The target, a YbjN domain-containing protein from Actinomyces: MSVQPALTLTRVENWLSQRGIAAGPEEDGAVFMGFPGCDIGVYLHDEEAALVVAGMWRGRPAAERLDEMRAFIDTQHRSTYGPDLAVTPAHDPSSLLLSTQMVAYIGAGMSDVQLDAFMDMGLGMTRAFFSAVEDRFPELITWEED

The starting design, a 69-residue minibinder: MSRIDRLAIKYVKGEPLTSEEAAELKKFFKFFLRFRERNGDPKIDDDSEEFEEIMKLYLKGYVEYLKSR

Backbone model:
Amino acid sequence: MSVQPALTLTRVENWLSQRGIAAGPEEDGAVFMGFPGCDIGVYLHDEEAALVVAGMWRGRPAAERLDEMRAFIDTQHRSTYGPDLAVTPAHDPSSLLLSTQMVAYIGAGMSDVQLDAFMDMGLGMTRAFFSAVEDRFPELITWEED
Amino acid sequence: MSRIDRLAIKYVKGEPLTSEEAAELKKFFKFFLRFRERNGDPKIDDDSEEFEEIMKLYLKGYVEYLKSR
């Protein structure tokens, strides 16, 4: 079995560039990109152990809505096609933050086909999930759509 | 089950982690903190009580999610 090429953030950055996705410079093993309703970050954990695609929704629900957010998350998790989802308190505990993550384990490296599939899925599912949140909670949209 | 998933579960259960395991889990969590900073939250000092509180909440929520899958 041939060894797959090692994954580097350079390969991730090239993937983004080839698709015209604007991303900030690398910051301590991570690259971030902005969309109207969320930020998405890509992190290469422990050099070659894992590739993480994470999102954070731009909305900040009031803490009183925690049960509503968790019920919505539970509904989405039943689909089994979405990313891992979390609701955590913001720094101001009267507000909540909604985040996602997807992880690929890459100890044997990652082919270009695998990277393409994972990045497409990670970005696509993250954005689709936050779009579903916006459909359910349109009153929480505080930004302008493109 | 992934390595990060196993470490998160150990941490939430209160099982001891080696120094290397603890550092790995903390590094994973610090990515999340930078992500929060980009979303408008202030930077959190690694030594602060707030860091430990948010880390516990984040990983506890993450482990609960893993159990629901």
């Amino acid at each position: 079995m041939s060894v797959q090429p090692a994954l580097t953030l350079t390969r991730v950055e090239n993937w983004l560039s080839q698709r015209g996705i604007a991303a900030g410079p690398e910051e301590d093993g991570a690259v971030f990109m902005g969309f109207p309703g969320c930020d998405i970050g890509v992190y290469l954990h422990d050099e070659e152990a894992a590739l993480v695609v994470a999102g954070m929704w731009r909305g900040r629900p009031a803490a009183e809505r925690l049960d509503e957010m968790r019920a919505f998350i539970d509904t989405q998790h039943r689909s089994t096609y979405g990313p891992d989802l979390a609701v955590t308190p913001a720094h101001d505990p009267s507000s909540l933050l909604l985040s996602t993550q997807m992880v690929a384990y890459i100890g044997a490296g990652m082919s270009d086909v695998q990277l393409d599939a994972f990045m497409d899925m990670g970005l696509g599912m993250t954005r689709a999930f936050f779009s579903a949140v916006e459909d359910r909670f349109p009153e929480l949209i505080t930004w302008e759509e493109d | 089950m992934s390595r990060i998933d196993r470490l998160a579960i150990k941490y939430v259960k209160g099982e001891p982690l080696t120094s290397e395991e603890a550092a790995e889990l903390k590094k994973f969590f610090k990515f999340f903190l930078r992500f929060r900073e980009r979303n408008g939250d202030p930077k959190i000092d690694d030594d602060s009580e707030e860091f430990e509180e948010i880390m516990k909440l984040y990983l506890k929520g993450y482990v609960e999610y893993l159990k629901s899958r």

The site lay mainly on the target's strands and adjoining loops. Binder helix 2 set Phe31 and Phe35 against a patch that included target Phe32, Gly41 and Ala54. Helix 3 ran past target His91, Pro89 and Thr88 toward Asp84, while the binder's N-terminal end touched target His45 and Tyr105.

All structures and effects were computed, and none was measured by experiment. Each mutant was made from the parent sequence, meaning the best design up to that point, and its edits were carried forward only if it ranked higher.

## Mutant 1: p.Phe35Tyr

Relative to the parent sequence, p.Phe35Tyr was predicted to disfavor complex formation. Binder Phe35, on helix 2, had nestled among target Phe32, Asp39 to Gly41, and Ala54 to Met56. Glycines let a ring lie close to the strand backbone, so there may have been no room for an added hydroxyl, or no hydrogen-bond partner for it. The mutant could not be placed reliably on the target.

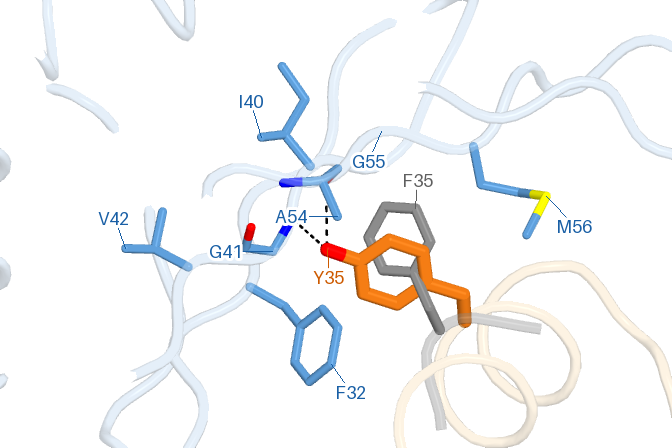
The p.Phe35Tyr edit, with the old side chain in gray, the new one in orange, and target residues including Phe32, Gly41 and Met56 in blue. Here and below, any dashes link polar atoms that lie close in one sampled model; the discussion ignores those that don't recur across predictions.

## Mutant 2: p.Phe35Tyr/p.Arg36Leu

The modelled interaction of the p.Phe35Tyr/p.Arg36Leu mutant lost strength against the parent sequence. Binder Arg36 had hydrogen-bonded to the backbone of target Pro89 and rested against target Ala90 and Leu97. A leucine side chain cannot make that bond. However, no dependable pose emerged and the tyrosine had been harmful alone, so the leucine's share was unknown.

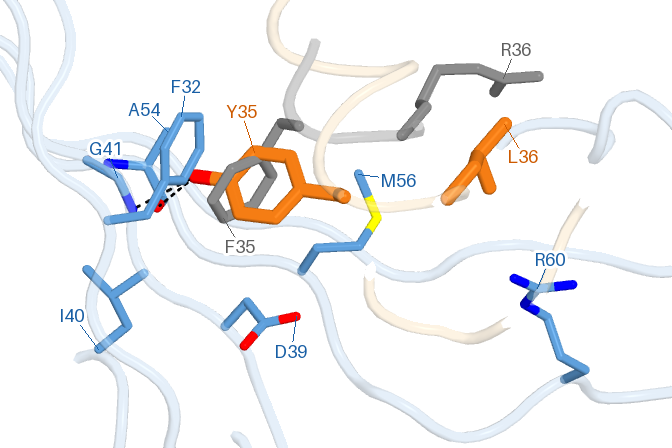
The p.Phe35Tyr/p.Arg36Leu edits beside target Phe32, Asp39, Met56 and Arg60.

## Mutant 3: p.Phe28Met/p.Leu57Arg

The predicted interface after p.Phe28Met/p.Leu57Arg was plausibly as stable as before. On binder helix 2, Met28 only grazed target Tyr43 and His45, much as the phenylalanine had. On helix 3, Arg57 gave up the leucine's packing on target Pro89 and found no lasting partner. Neither original side chain appeared essential in this setting, and both stayed.

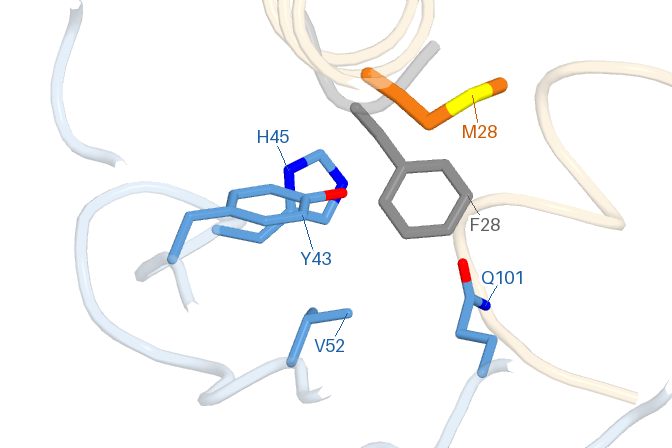
The p.Phe28Met edit near target Tyr43, His45, Val52 and Gln101.

## Mutant 4: p.Glu24Asp

In the prediction, p.Glu24Asp seemed to leave complex formation unaffected. Binder Glu24, on helix 2, had packed against target His45 and hydrogen-bonded to it. Aspartate, with the same charge but one carbon fewer, scarcely reached the histidine. The bond was probably worth little, as is common where water competes for polar groups.

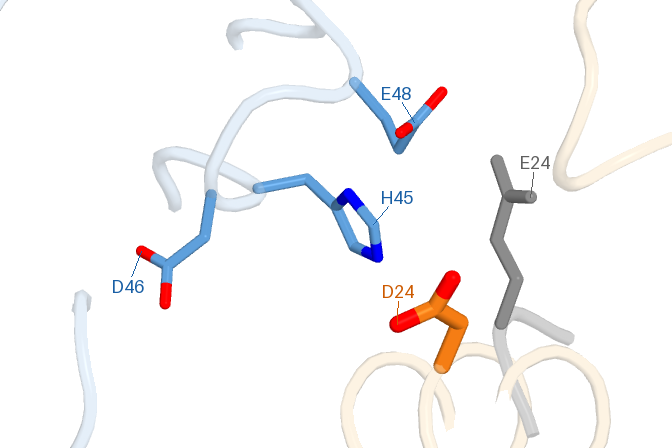
The p.Glu24Asp edit with target His45, Asp46 and Glu48.

## Mutant 5: p.Ile4Leu/p.Phe35Tyr

The computed interaction of the p.Ile4Leu/p.Phe35Tyr mutant was weaker than that of the parent sequence. Binder Ile4, on helix 1, had leaned on target His45, but the new pose was too uncertain to show whether leucine did likewise. The tyrosine could account for the loss by itself, and the helix 1 edit did not rescue it.

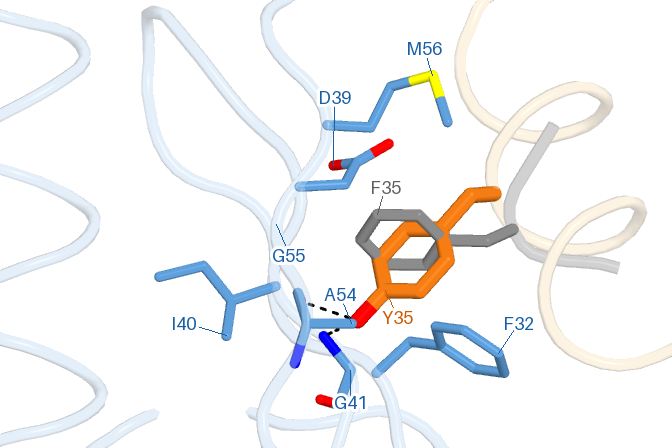
The p.Phe35Tyr edit among target Phe32, Asp39, Gly41 and Gly55.

## Mutant 6: p.Phe32Met

After p.Phe32Met, the modelled interface was about as stable as before. The binder's Phe32, on helix 2, had only brushed target Met56 and Thr88, and methionine made no persistent contact. Elsewhere, binder Glu24 picked up packing on target Asp46. With the ring so lightly engaged, there was presumably little to lose.

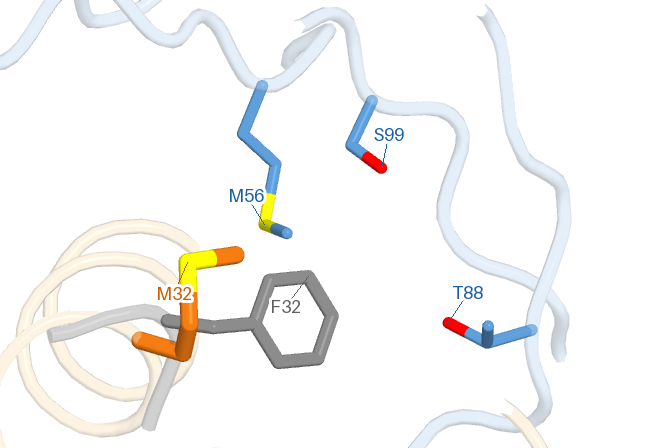
The p.Phe32Met edit near target Met56, Thr88 and Ser99.

## Mutant 7: p.Phe28Leu

Relative to the parent sequence, p.Phe28Leu was predicted to make little difference to complex formation. Binder Leu28 packed against target Tyr43, which the phenylalanine had merely skimmed, and binder Asn39 gained a hydrogen bond to target Asp39. These added contacts brought no evident benefit, and the starting design remained the parent sequence.

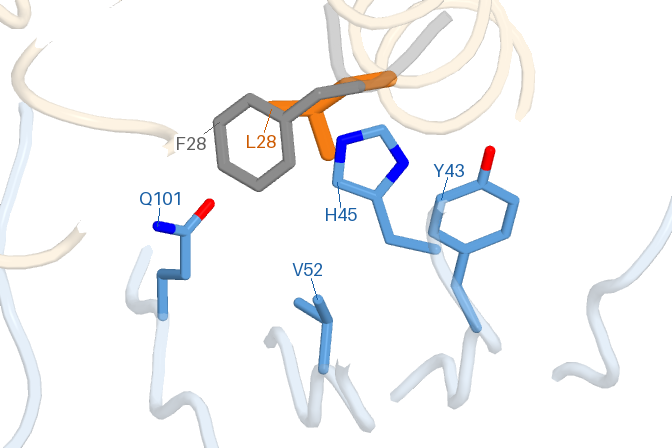
The p.Phe28Leu edit beside target Tyr43, His45 and Val52.

## Mutant 8: p.Tyr65Asn

The predicted interaction of the p.Tyr65Asn mutant gained a great deal of strength over the parent sequence. Near the end of binder helix 3, Tyr65 had lain against target His77 and Asp84 and hydrogen-bonded to the aspartate. Asn65 kept the packing on target Asp84 and bonded instead to the backbone of target Leu85.

A short amide suits an exposed strand backbone, and it may have let the helices settle closer. Consistent with that, binder Phe31, Phe32 and Ile54 gained packing on target Val42, Thr88 and Pro89, respectively. This mutant became the parent sequence.

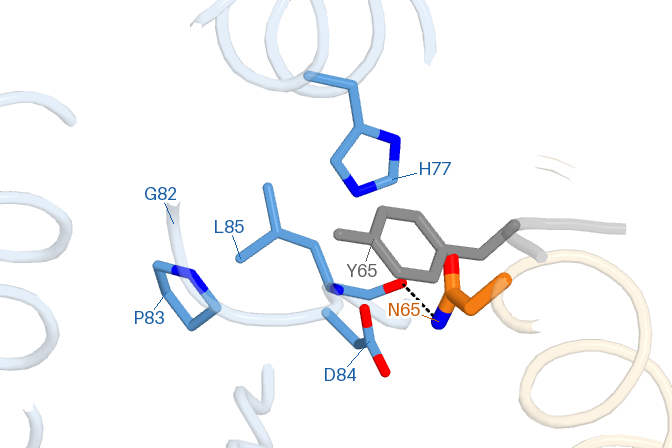
The p.Tyr65Asn edit with target His77, Asp84 and Leu85.

## Mutant 9: p.Arg36Ala/p.Ile54Tyr

The computed interface after p.Arg36Ala/p.Ile54Tyr was plausibly as stable as that of the new parent sequence. Binder Ala36 lost the arginine's bond to the backbone of target Pro89. On helix 3, where Ile54 had packed on that proline, Tyr54 hydrogen-bonded to the backbone of target Pro89 and His91 and lay against Ala90 and His91. One grip on this stretch of the target seemed to have replaced another. Neither edit was kept.

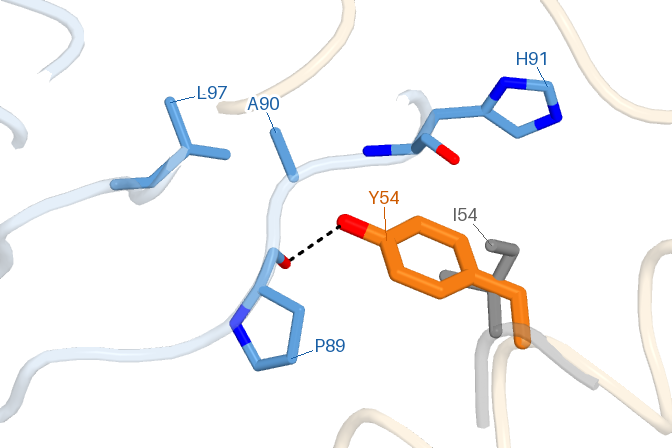
The p.Ile54Tyr edit near target Pro89, Ala90 and His91, with the old binder laid onto the new pose.

## Mutant 10: p.Arg36Ala

On its own, p.Arg36Ala was predicted to disfavor complex formation. The bond to target Pro89 and the packing on Ala90 disappeared, leaving a methyl group in faint contact with target Met56 and Leu97. Binder Phe32 gained packing on that leucine, but binder Phe31 came away from target Phe32 and Gly41. The comparison suggested that Tyr54 had compensated for the missing arginine in the preceding mutant.

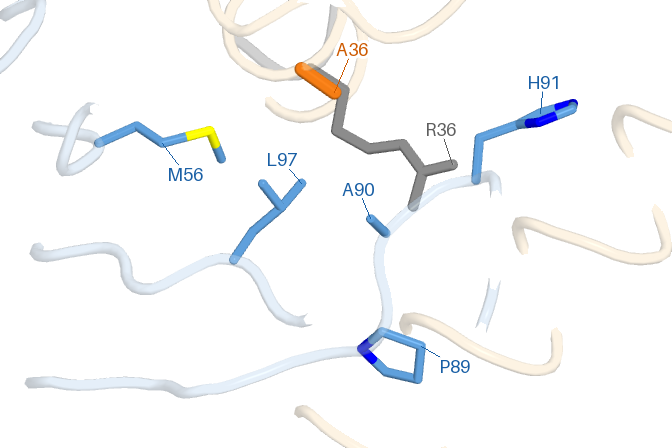
The p.Arg36Ala edit among target Met56, Pro89, Ala90 and Leu97.

## Mutant 11: p.Ile54Tyr

The modelled interaction of the p.Ile54Tyr mutant was far weaker than that of the parent sequence. Binder Tyr54 kept the packing on target Pro89 and bonded to its backbone, but did not engage target His91, which binder Arg36 now touched. Binder Asp5 lost its hydrogen bond to target Tyr105, and binder Phe31 lost part of its packing. Arginine and tyrosine may have competed for the same stretch of target, which would explain why tyrosine had been tolerated alongside Ala36.

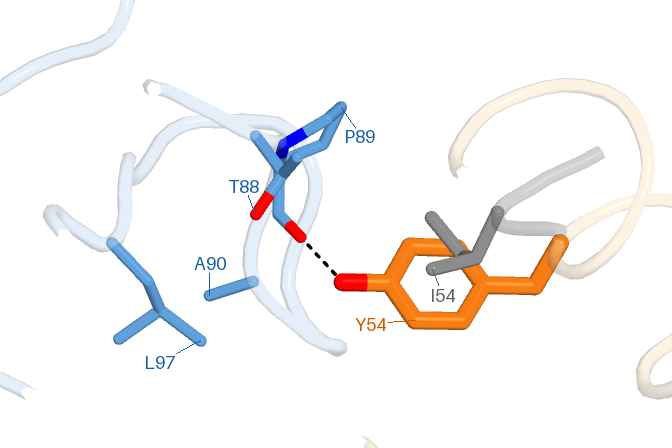
The p.Ile54Tyr edit beside target Thr88, Pro89, Ala90 and Leu97.

## Mutant 12: p.Arg36Trp

The predicted interface after p.Arg36Trp was plausibly less stable. Binder Trp36 spread over target Met56, His91 and Leu97 but lacked the arginine's bond to the Pro89 backbone. Binder Ser2 and Asp5 also let go of target Tyr105, as did binder Phe32 of target Thr88. With both a small and a large replacement falling short, arginine's flexible reach to the backbone probably mattered in this parent sequence.

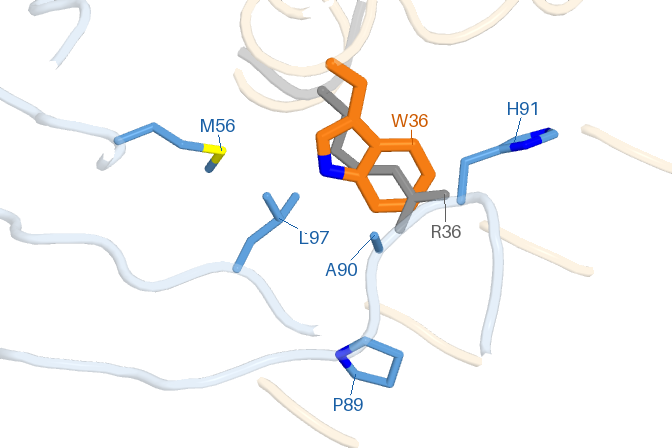
The p.Arg36Trp edit with target Met56, Pro89, His91 and Leu97.

## Mutant 13: p.Phe28Trp

Relative to the parent sequence, p.Phe28Trp was predicted to disfavor complex formation strongly. Binder Trp28 turned a glancing contact with target Tyr43 into packing, but binder Phe31 and Phe32 lost target Val42 and Thr88, respectively. Binder Glu24 also came close to the like-charged target Glu47. Since leucine and methionine had been tolerated in the starting design, the likeliest problem was bulk, with the indole nudging helix 2 out of place.

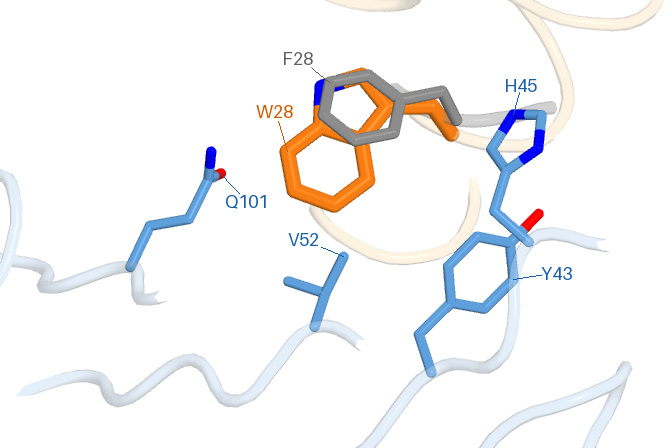
The p.Phe28Trp edit near target Tyr43, His45, Val52 and Gln101.

## Mutant 14: p.Ile54Val/p.Asn65Tyr

The computed interaction of the p.Ile54Val/p.Asn65Tyr mutant lost strength against the parent sequence. The shorter binder Val54 no longer held target Pro89. The restored Tyr65 lacked the asparagine's backbone bond and only skimmed target Asp84, Leu85 and Ala86. The earlier comparison at position 65 pointed to the tyrosine as a cause, although valine was never tested alone.

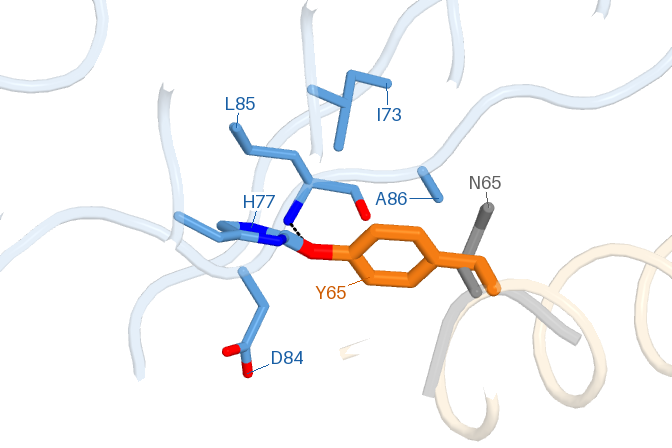
The p.Asn65Tyr edit beside target Asp84, Leu85 and Ala86, with the old binder superimposed on the new pose.

## Mutant 15: p.Phe31Leu

After p.Phe31Leu, the modelled interface was plausibly as stable as before. Binder Phe31 had covered a broad patch including target Ala30, Phe32, Val42, Tyr43 and Ala54, whereas leucine packed only on target Asp28 and Tyr43. Binder Arg36 and Arg69 gained packing, but other contacts were lost, among them the bond from binder Tyr58 to target Gln101. The contacts did not explain why the cost was so small. Phe31 was retained.

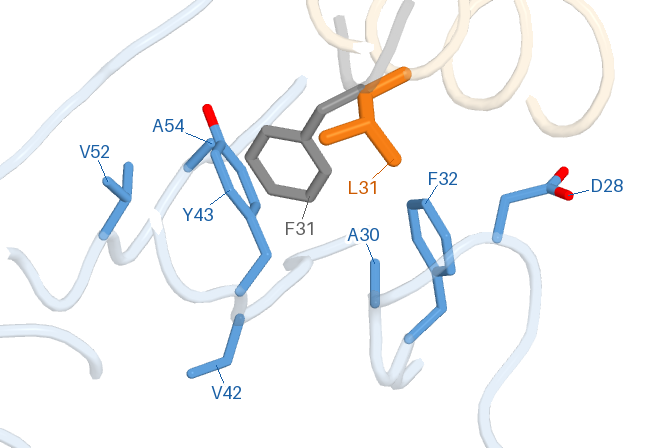
The p.Phe31Leu edit among target Asp28, Ala30, Phe32 and Tyr43.

## Mutant 16: p.Asn65Thr

In the prediction, p.Asn65Thr seemed to disfavor complex formation by a wide margin. Binder Thr65 left target Asp84 and Leu85, packing on Ile73 and Ala86 and bonding to the backbone of Val87. On helix 1, binder Ile4 lost target His45, while binder Asp5 lost target Tyr105 and approached the like-charged target Asp84. The branched side chain may have seated the whole binder less favorably, despite having a backbone bond of its own.

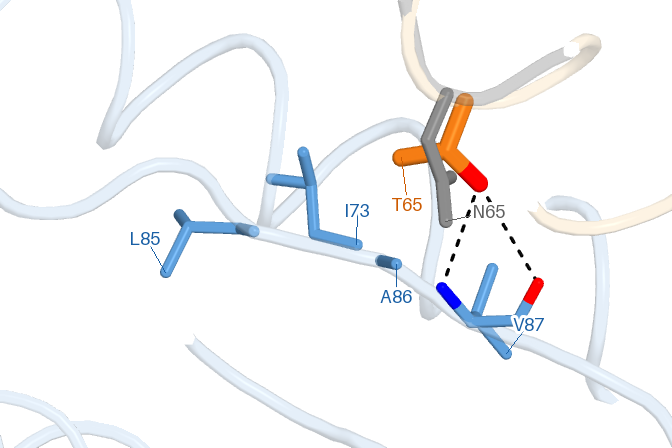
The p.Asn65Thr edit with target Ile73, Leu85, Ala86 and Val87, the old binder overlaid on the new pose.

## Mutant 17: p.Phe35Tyr

With Asn65 now present, the p.Phe35Tyr mutant made a far weaker predicted interaction than the parent sequence. Binder Phe35 had still occupied its patch around target Gly41 and Gly55, and tyrosine again yielded no trustworthy pose. The improvement on helix 3 apparently did nothing to make this patch accept a hydroxyl.

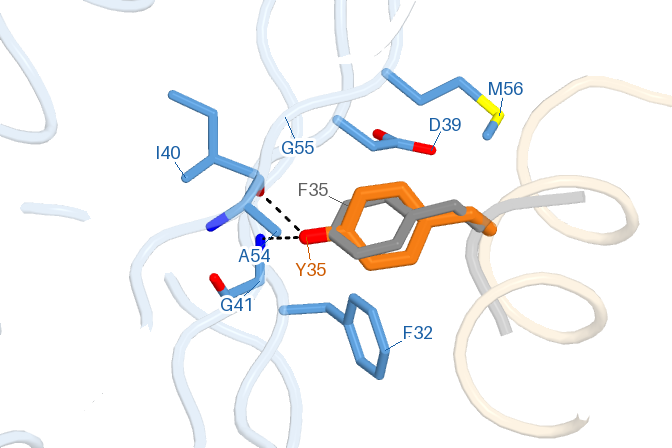
The p.Phe35Tyr edit near target Phe32, Gly41, Gly55 and Met56.

## Mutant 18: p.Phe32Val/p.Ile54Tyr

The computed interface after p.Phe32Val/p.Ile54Tyr was plausibly more stable. Binder Phe32 had packed on target Met56 and Thr88, whereas valine just brushed the methionine. Binder Tyr54 traded the isoleucine's packing on target Pro89 for backbone bonds to Pro89 and His91 and packing on Ala90 and His91. The pose shifted, breaking contacts with target Tyr105 and bringing binder Glu20 and Glu24 near target Glu47.

Tyrosine alone had been very unfavorable, so the smaller residue at binder position 32 may have allowed the shift that seated it. Valine was not tested alone, and the gain could be assigned only to the pair. Both edits entered the parent sequence.

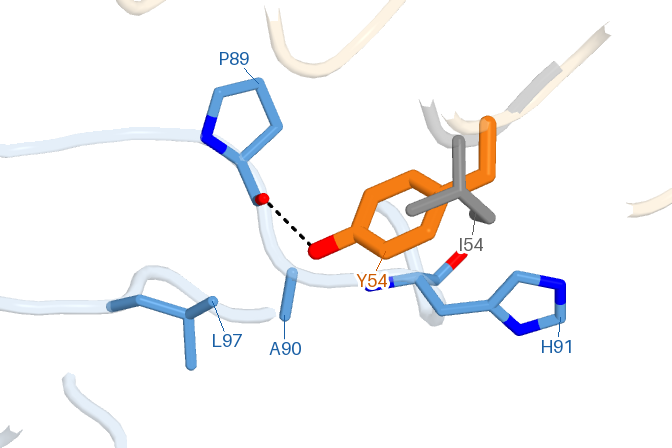
The p.Ile54Tyr edit beside target Pro89, Ala90, His91 and Leu97, with the old binder laid onto the new pose.

## Mutant 19: p.Tyr54Glu

Relative to that parent sequence, p.Tyr54Glu was predicted to disfavor complex formation sharply. Binder Glu54 hydrogen-bonded to target His91 but lost the tyrosine's backbone bonds and its packing on target Ala90 and His91. A carboxylate cannot donate a hydrogen bond to a backbone carbonyl or offer an aromatic face, which probably made it a poor match for this loop. Tyr54 stayed.

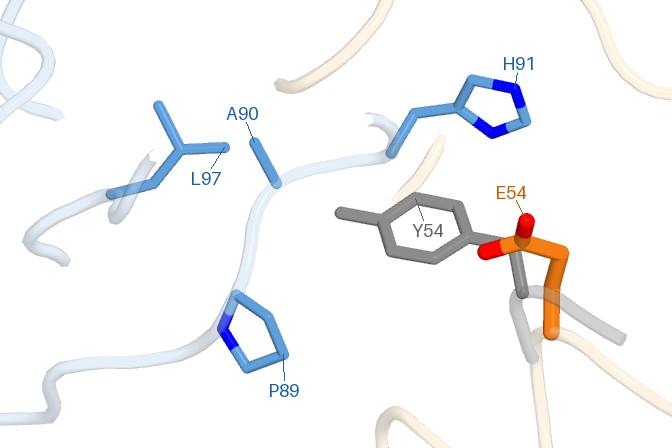
The p.Tyr54Glu edit with target Pro89, Ala90 and His91.

## The best design and what the target favored

The best design was mutant 18, which differed from the start by p.Phe32Val/p.Ile54Tyr/p.Tyr65Asn. It ranked far above the starting design, and its interface was predicted with confidence.

Its sequence: MSRIDRLAIKYVKGEPLTSEEAAELKKFFKFVLRFRERNGDPKIDDDSEEFEEYMKLYLKGYVENLKSR

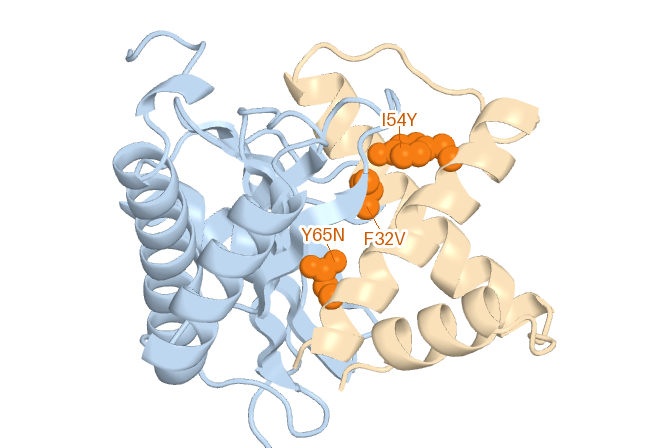
The whole final complex, with the target in pale blue, the binder in pale orange, and the side chains that differ from the start as orange spheres.

On binder helix 2, the predictions favored phenylalanine at position 35, lying over target Phe32, Ala54, Gly55 and Met56. Every mutant with tyrosine there fell behind. On helix 3, they favored side chains that could hydrogen-bond to the target's backbone between Leu85 and His91. Asparagine was much preferred to tyrosine or threonine at binder position 65. In the final pose it bonded to target Val87, as threonine had, so the choice of backbone partner did not by itself explain the preference.

At binder position 54, the predictions favored tyrosine against target Pro89 to His91, but it brought a gain only together with binder Val32. Positions 32, 36 and 54 were therefore best treated as a group. Arginine was preferred to alanine or tryptophan at 36 while Ile54 was present, though it was not among the final contacts. Around this core, binder Arg38, Asp41 and Arg69 formed salt bridges with target Asp39, Arg60 and Asp84, respectively, none of them tested by an edit.

Binder positions 24, 28, 31 and 57 tolerated some substitutions without predicted gain. The predictions argued against tryptophan at 28 or 36, glutamate at 54 and a hydroxyl on the ring at 35. They also argued against judging an edit by its local contacts alone, since extra packing at one position repeatedly came with losses elsewhere in the interface.